User: The target is a bacterial SIMPL domain-containing protein: MNSLPGFLSAAIAGALLWSNLGPIQPATSSPGSISVTGEAEVRVVPDEVLITLGVETSHRELTVAVRRNDQRTAEVIRMASAHGIQSKDIQTDYISIEPSYEDYYADPPIITGYVVRKSVVITLRDTSKFEKLLTALSEAGITNVHGVQFRTTELRKYRDQARALATKAALEKARDMAGVLDLNVGPPTSIAEDHMGWWSWYGYGWWGARGQQMTQNVVVSVEDVPIDPDSTFAPGQISVTARVSITFQMSG

The starting design is a 66-residue minibinder: SNSIHIDMKLFMFLKREAERLIKEGATEKEFIDAMNKIAEEQKSESLKEQILFLKPVMLELWKAAQ

Backbone model:
């Protein structure tokens, strides 16, 4: 169509060029853009458990409290070793000593005893033995485990997979939207990744099965566990997620 | 946080209940329903959360017994 040089847009733009900025600027033809968010979740059976427990002892005399703590810690380490935990997988992170007071507001405060706390971190590399190890810890007199974390040694691999799937989902979403308008998706002009919430141990509980499904575009299980977003029970997996926002140029 | 505190008395109670259900020949659905019922009976949100976290651990015991 040679009707316009015509760039009707261009003609108007041409007439209005310049140091002469006015409210009337030439209509210009520029590539449109489309911004989309792609999300993906990769569900993985964990291959490690980090178990953080506290060994706590108390006594009127500090040296007795410390000695008892050392004895309990040694027993915990021996128990873990008897269940196949290697020494490299048992760490003692810190020791905390806290006085107990008869009257905190007295001047000077009156100390009646001491509480000694030591943190022991155990890495269990065979997750199928988690129940047996917890049972052994309970029988050794541990009353509380301060933290349990199921994880994967291949987190980078699954994060890369989730990222690739999220990127693909974003592209497909952009193509679907552009296609409704008879437009094509061009090259990306920006890519941003959301680094929040990249995985959750709630895949073992109802949190992972119930609270995450509303935002997910792609869900993939890398094990022989069925993906069922409506399931009321969790099959012992962790979620590795990625969320990617991409702006594409559009072309006709 | 991706870490949970576990009361060891609760853990041993759940293990005992799991072993009872396995001995009684509970199906997978019956086992899961029993664990969910125990969780819903708790007034403490912390205990409820721990039970739900431990449910798949107890389910693995059930699976191993099949």
């Amino acid at each position: 169509m040679n009707s316009l040089p015509g760039f009707l847009s261009a003609a108007i733009a041409g007439a209005l060029l310049w140091s002469n900025l006015g409210p009337i600027q030439p209509a210009t033809s520029s590539p449109g853009s489309i911004s989309v968010t792609g999300e993906a979740e990769v569900r993985v059976v964990p291959d490690e458990v980090l178990i953080t427990l506290g060994v706590e002892t108390s006594h009127r005399e500090l040296t007795v409290a410390v000695r008892r703590n050392d004895q309990r810690t040694a027993e915990v380490i021996r128990m873990a070793s008897a269940h196949g935990i290697q020494s490299k997988d048992i760490q003692t992170d810190y020791i905390s000593i806290e006085p107990s007071y008869e009257d905190y507001y007295a001047d000077p405060p009156i100390i009646t005893g001491y509480v000694v706390r030591k943190s022991v971190v155990i890495t269990l590399r065979d997750t199928s033995k988690f129940e047996k190890l917890l049972t052994a810890l309970s029988e050794a007199g541990i009353t509380n485990v301060h933290g349990v974390q199921f994880r994967t040694t291949e987190l980078r691999k699954y994060r890369d997979q989730a990222r690739a799937l999220a990127t693909k989902a974003a592209l497909e979403k952009a193509r679907d939207m552009a296609g409704v308008l008879d437009l094509n998706v061009g090259p990306p002009t920006s890519i941003a990744e959301d680094h929040m919430g990249w995985w959750s141990w709630y895949g073992y509980g109802w949190w992972g099965a119930r609270g995450q499904q509303m935002t997910q575009n792609v869900v993939v299980s890398v094990e022989d566990v069925p993906i069922d977003p409506d399931s009321t029970f969790a099959p012992g997996q962790i979620s590795v997620t990625a969320r990617v926002s991409i702006t594409f140029q559009m072309s006709g | 946080s991706n870490s949970i505190h576990i009361d060891m008395k609760l853990f041993m109670f759940l293990k005992r209940e799991a072993e009872r259900l396995i001995k009684e020949g509970a199906t997978e659905k019956e086992f899961i329903d029993a664990m969910n019922k125990i969780a819903e009976e708790q007034k403490s949100e912390s205990l409820k959360e721990q039970i739900l976290f431990l449910k798949p651990v107890m389910l693995e015991l059930w699976k191993a017994a099949q």

How does it sit on the target?

Reply: All structures and outcomes here are computed, not measured. The binder's opening loop runs along a target strand and its adjoining loop, with Ile4, Ile6 and Met8 making backbone hydrogen bonds to target Val148, Val145 and Thr143. Met8, Phe11, Met12 and Lys15 of binder helix 1 face the target's helical surface from Glu131 to Ser138. Binder helix 3 adds Phe53, Pro56, Val57 and Leu61.

User: The first trial is M8L. Binder Met8 nestles among target Leu134, Ser138 and Ile142 through Val145. Does the variant bind better or worse?

Reply: Far worse, by prediction. The binder has no reliable placement, so contacts cannot explain why. The starting design remains the template, the best so far, on which each trial builds.

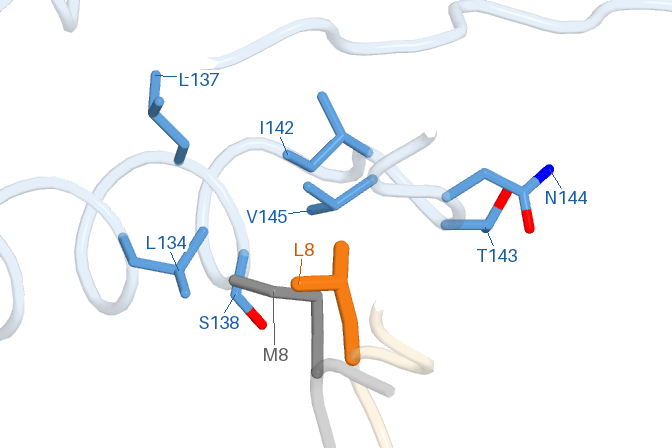
M8L near target Leu134 and Ile142, with the old side chain gray, the new one orange and target residues blue. These views use one predicted model apiece and draw its polar contacts as dashes; the text follows the consensus of the predictions, so the two can differ.

User: Binder Lys55, in helix 3, has no lasting target contact. Does K55M tighten or loosen the complex?

Reply: It greatly loosens the modelled complex, leaving no dependable pose. No lost contact accounts for this.

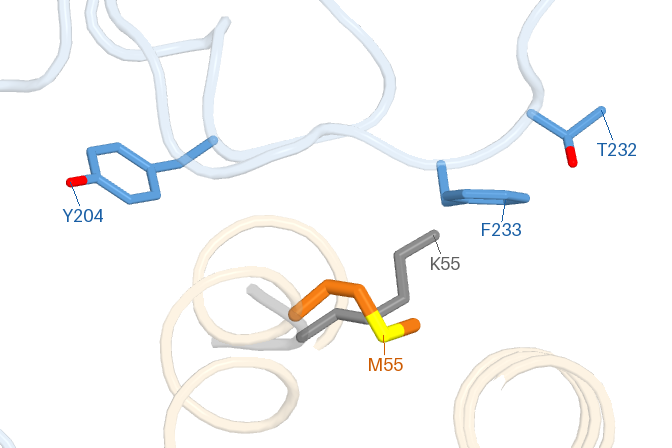
K55M overlaid on the earlier pose, near target Tyr204 and Phe233.

User: How would you classify M8L with L47D? Binder Met8 sits against target Leu134 and Ile142, while binder Leu47, in helix 3, makes no regular contact.

Reply: Affinity-enhancing in the prediction, and both mutations enter the template. Leu8 keeps the backbone bond to target Thr143, gains Leu137 and loses Asn144. Binder Asp47 stays off the interface. Since M8L alone fares badly, Asp47 appears to help indirectly, at least alongside Leu8.

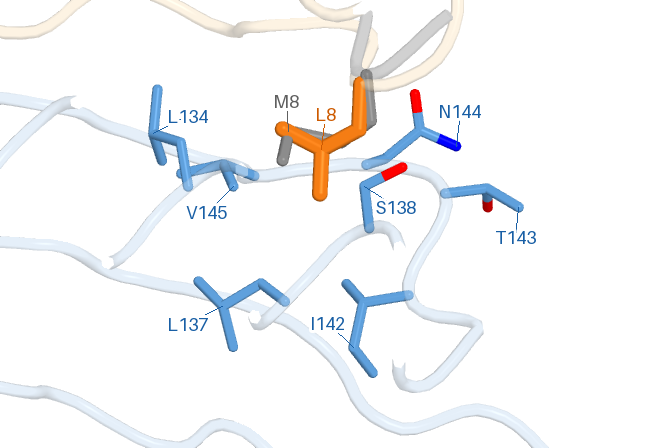
M8L among target Leu134, Leu137 and Ile142.

User: Binder loop residue His5 touches target Asn144 and His146, hydrogen bonding to the former. What does H5P do to binding?

Reply: It sharply weakens predicted binding, and no clear pose emerges. Losing that hydrogen bond or stiffening the loop may be costly in this particular sequence.

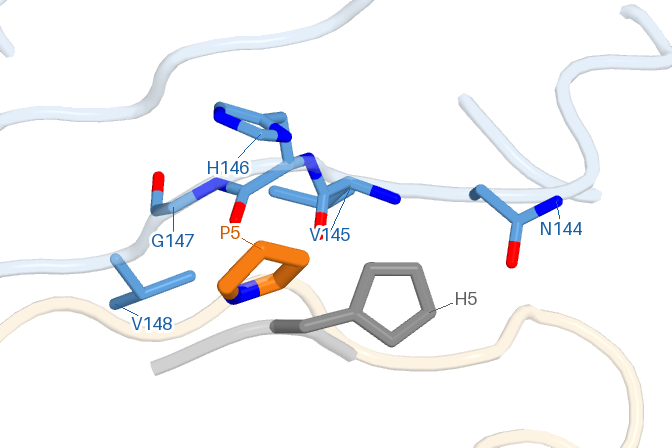
H5P overlaid on the earlier pose, near target Asn144 and His146.

User: Binder Lys15 forms a salt bridge with target Glu131 and a hydrogen bond with Thr135. Is K15D better or worse?

Reply: Predicted binding is far worse, with no settled placement. Aspartate probably replaces attraction to Glu131 with repulsion.

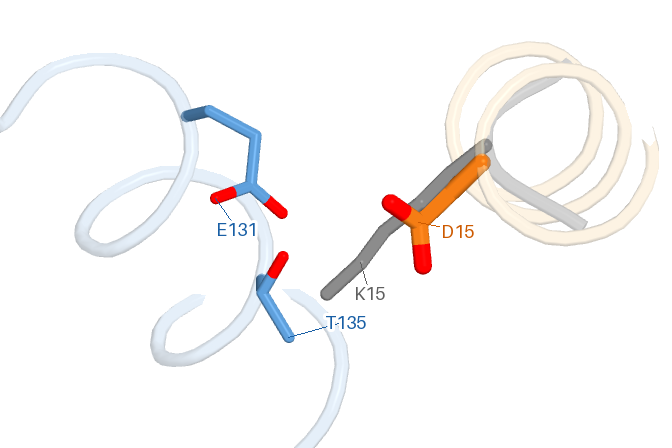
K15D overlaid on the earlier pose, near target Glu131 and Thr135.

User: Binder Ile6 bonds to target Val145 and leans on Val148; binder Glu49, in helix 3, has no stable partner. Do I6V and E49T together tighten or loosen the complex?

Reply: They loosen the modelled complex greatly, and its arrangement becomes uncertain. The shorter valine may cover Val148 less well, but either mutation could be responsible.

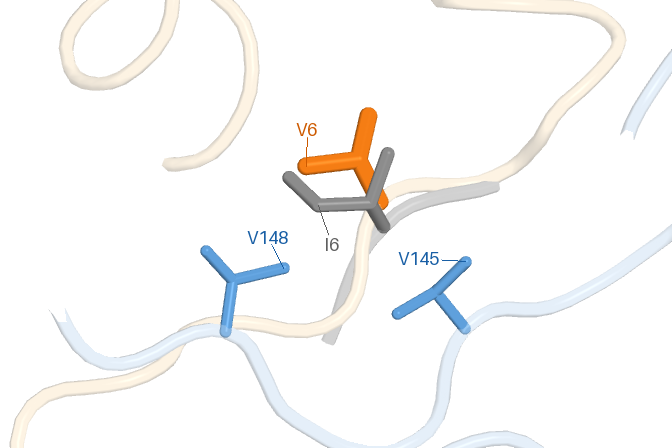
I6V overlaid on the earlier pose, near target Val145 and Val148.

User: Binder Met12 lies against target Thr135 and Ser138. How would you classify M12Y?

Reply: Strongly affinity-reducing in the prediction, with no trustworthy pose. A rigid ring may not fit where flexible methionine follows the target helix.

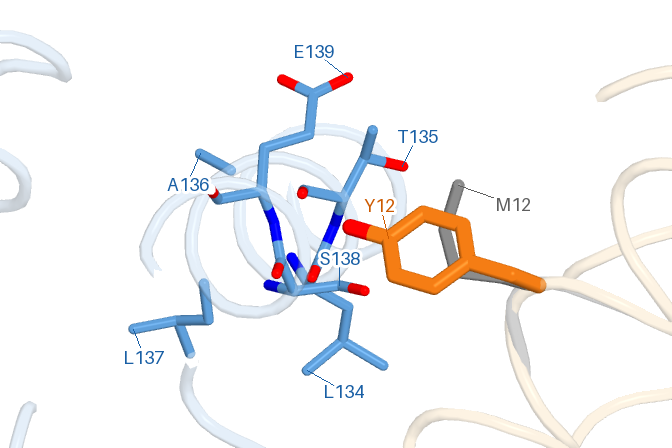
M12Y overlaid on the earlier pose, near target Thr135 and Ser138.

User: Binder loop residue Asp7 only grazes target Thr143 and Asn144. What does D7N do?

Reply: It strengthens predicted binding and joins the template. Asn7 hydrogen bonds to target Asn144, which may steady the loop. Elsewhere, binder Glu49 gains a salt bridge with target Arg210 and binder Leu52 meets target Trp207, while binder Leu59 leaves target Phe233.

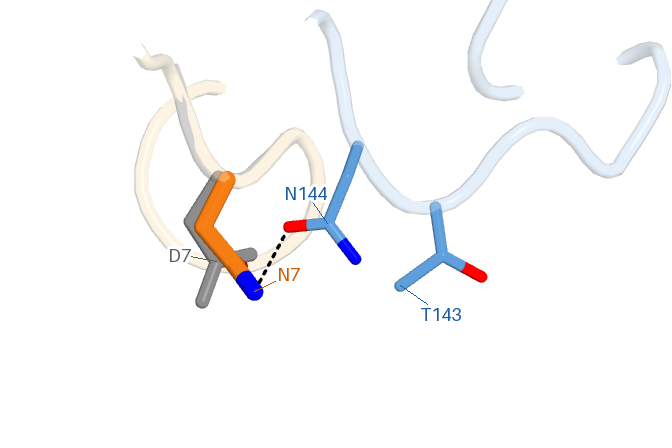
D7N beside target Thr143 and Asn144.

User: Binder His5 still bonds to target Asn144 and touches His146. Is H5P better or worse on this template?

Reply: Predicted binding is again far worse, and the placement is unresolved. Binder Asn7 is apparently not enough to make proline tolerable.

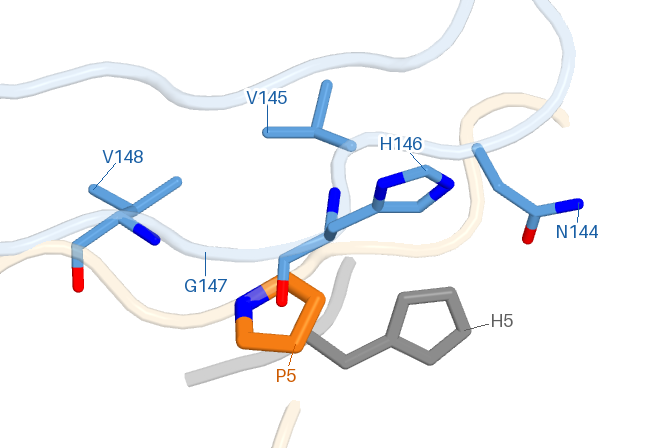
H5P overlaid on the earlier pose, near target Asn144 and His146.

User: Now H5P replaces that same histidine alongside A64K, where binder Ala64 in helix 3 has no regular target contact. Tighter or looser?

Reply: The modelled complex tightens, and the template takes both mutations. Pro5 rests on target His146, and Lys64 brushes target Ser128. Binder positions 5 and 7 lose their hydrogen bonds to target Asn144, and the contacts with target Arg210 and Trp207 disappear. Since H5P alone fares badly, Lys64 seems to make the difference, though its faint contact does not explain how.

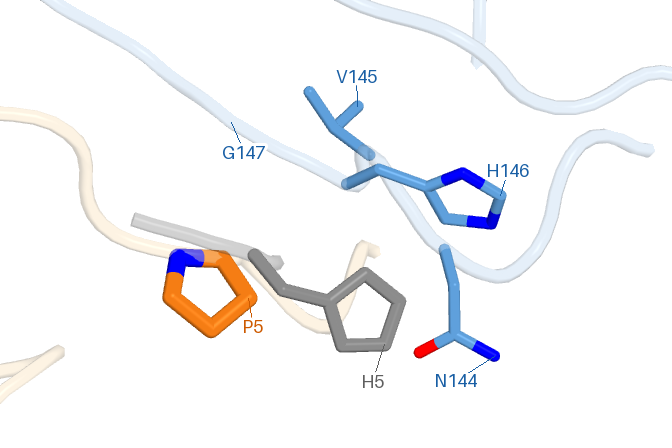
H5P beside target Asn144 and His146.

User: Binder Phe11 covers target Glu131, Leu134 and Thr135, while binder Glu49 now skims target Trp206. How would you classify F11I with E49I?

Reply: Strongly affinity-reducing, as computed, with no definite pose. Isoleucine may fail to replace the ring's broad contact, but this trial does not separate the two mutations.

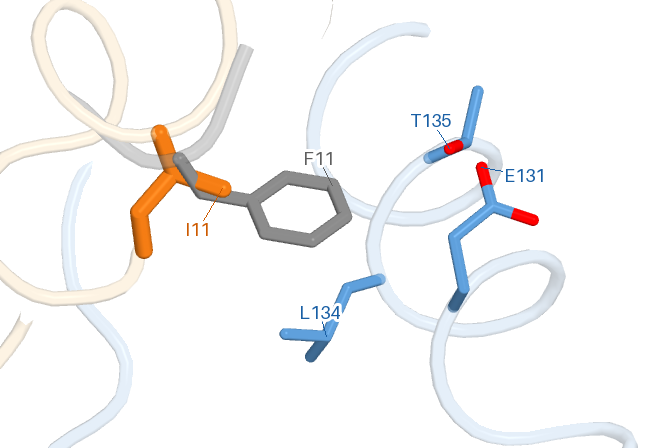
F11I overlaid on the earlier pose, near target Glu131, Leu134 and Thr135.

User: Binder Val57 presses against target Phe130 and Glu131. What does V57D do?

Reply: It greatly weakens predicted binding, leaving the placement uncertain. A negative charge is probably costly between a hydrophobic ring and another acidic side chain.

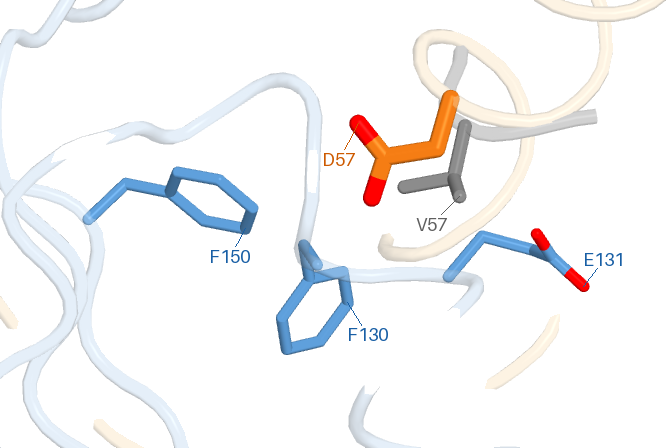
V57D overlaid on the earlier pose, near target Phe130 and Glu131.

User: Binder Leu8 sits among target Leu134, Leu137, Ile142 and Val145, and binder Glu49 grazes target Trp206. Is L8Q with E49F better or worse?

Reply: Far worse in predicted binding, with no reliable pose. Polar glutamine likely suits that hydrophobic pocket poorly, although E49F may contribute.

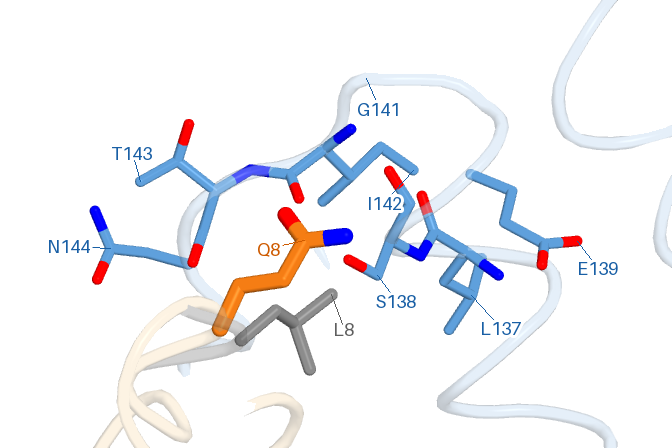
L8Q overlaid on the earlier pose, near target Leu137, Ser138 and Ile142.

User: Binder Lys9, in helix 1, just reaches target Thr143, and binder Pro56 now rests on target Pro235. Do K9R and P56D tighten or loosen the complex?

Reply: They greatly loosen the modelled complex, and the binder shifts. Arg9 still only brushes target Thr143, while Asp56 has no lasting partner. Binder Phe53 gains target Phe130, and binder Asn2 loses target Gln149. Losing the nonpolar contact between prolines is a plausible cause, but K9R cannot be excluded.

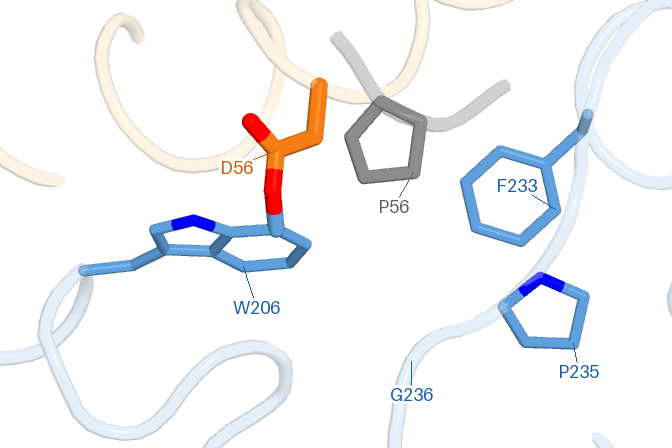
P56D near target Trp206, Phe233 and Pro235.

User: Binder Asn7 now lightly touches target Thr143 and Asn144, and binder Lys55 has no stable contact. How would you classify N7D with K55R?

Reply: About neutral for predicted affinity, so the template stays. Asp7 keeps the same light contacts, and Arg55 grazes target Tyr204. With its hydrogen bond already gone, position 7 may have little to lose, though the mutations could offset each other.

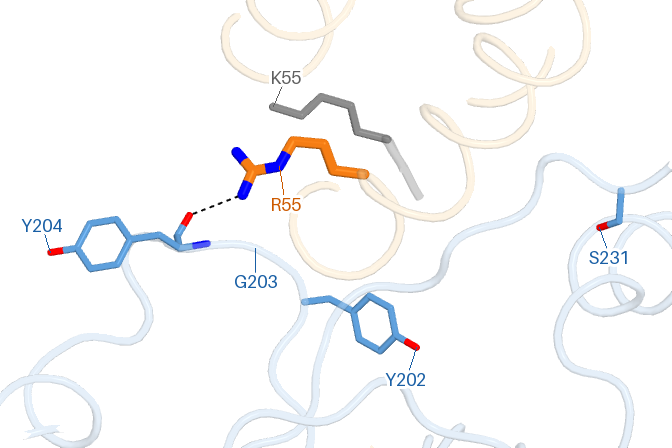
K55R near target Tyr202 and Tyr204.

User: Binder Pro5 leans on target His146. What does P5A do?

Reply: Nothing notable; predicted binding holds steady, and the template keeps proline. Ala5 also contacts His146, suggesting that the proline ring is dispensable here.

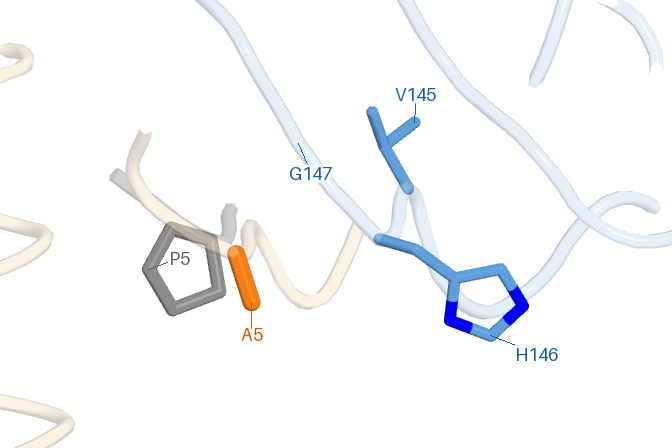
P5A beside target His146.

User: Which design is best overall?

Reply: The one carrying H5P, D7N, M8L, L47D and A64K, predicted to bind far better than the start, with a confidently modelled interface: SNSIPINLKLFMFLKREAERLIKEGATEKEFIDAMNKIAEEQKSESDKEQILFLKPVMLELWKKAQ

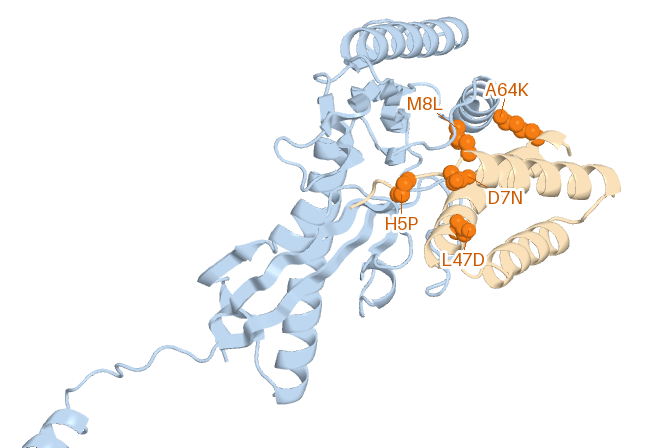
The final complex, with the target pale blue, the binder pale orange and side chains that differ from the start as orange spheres.

User: What does this target want from a binder?

Reply: The predictions favor backbone hydrogen bonds from binder positions 4, 6 and 8 to target Val148, Val145 and Thr143, supported by hydrophobic packing. On binder helix 1, that means a nonpolar side chain in the pocket at 8, flexible methionine at 12 and probably an aromatic ring at 11, plus a positive charge at 15 facing target Glu131. On binder helix 3, Phe53, Pro56, Val57 and Leu61 complete the nonpolar surface.

They disfavor acidic side chains near target Glu131, tyrosine at binder position 12 and, less certainly, polar residues at 8 or 56. Context matters too: binder Leu8 is favored alongside Asp47, and Pro5 alongside Lys64, although M8L and H5P each fare badly alone.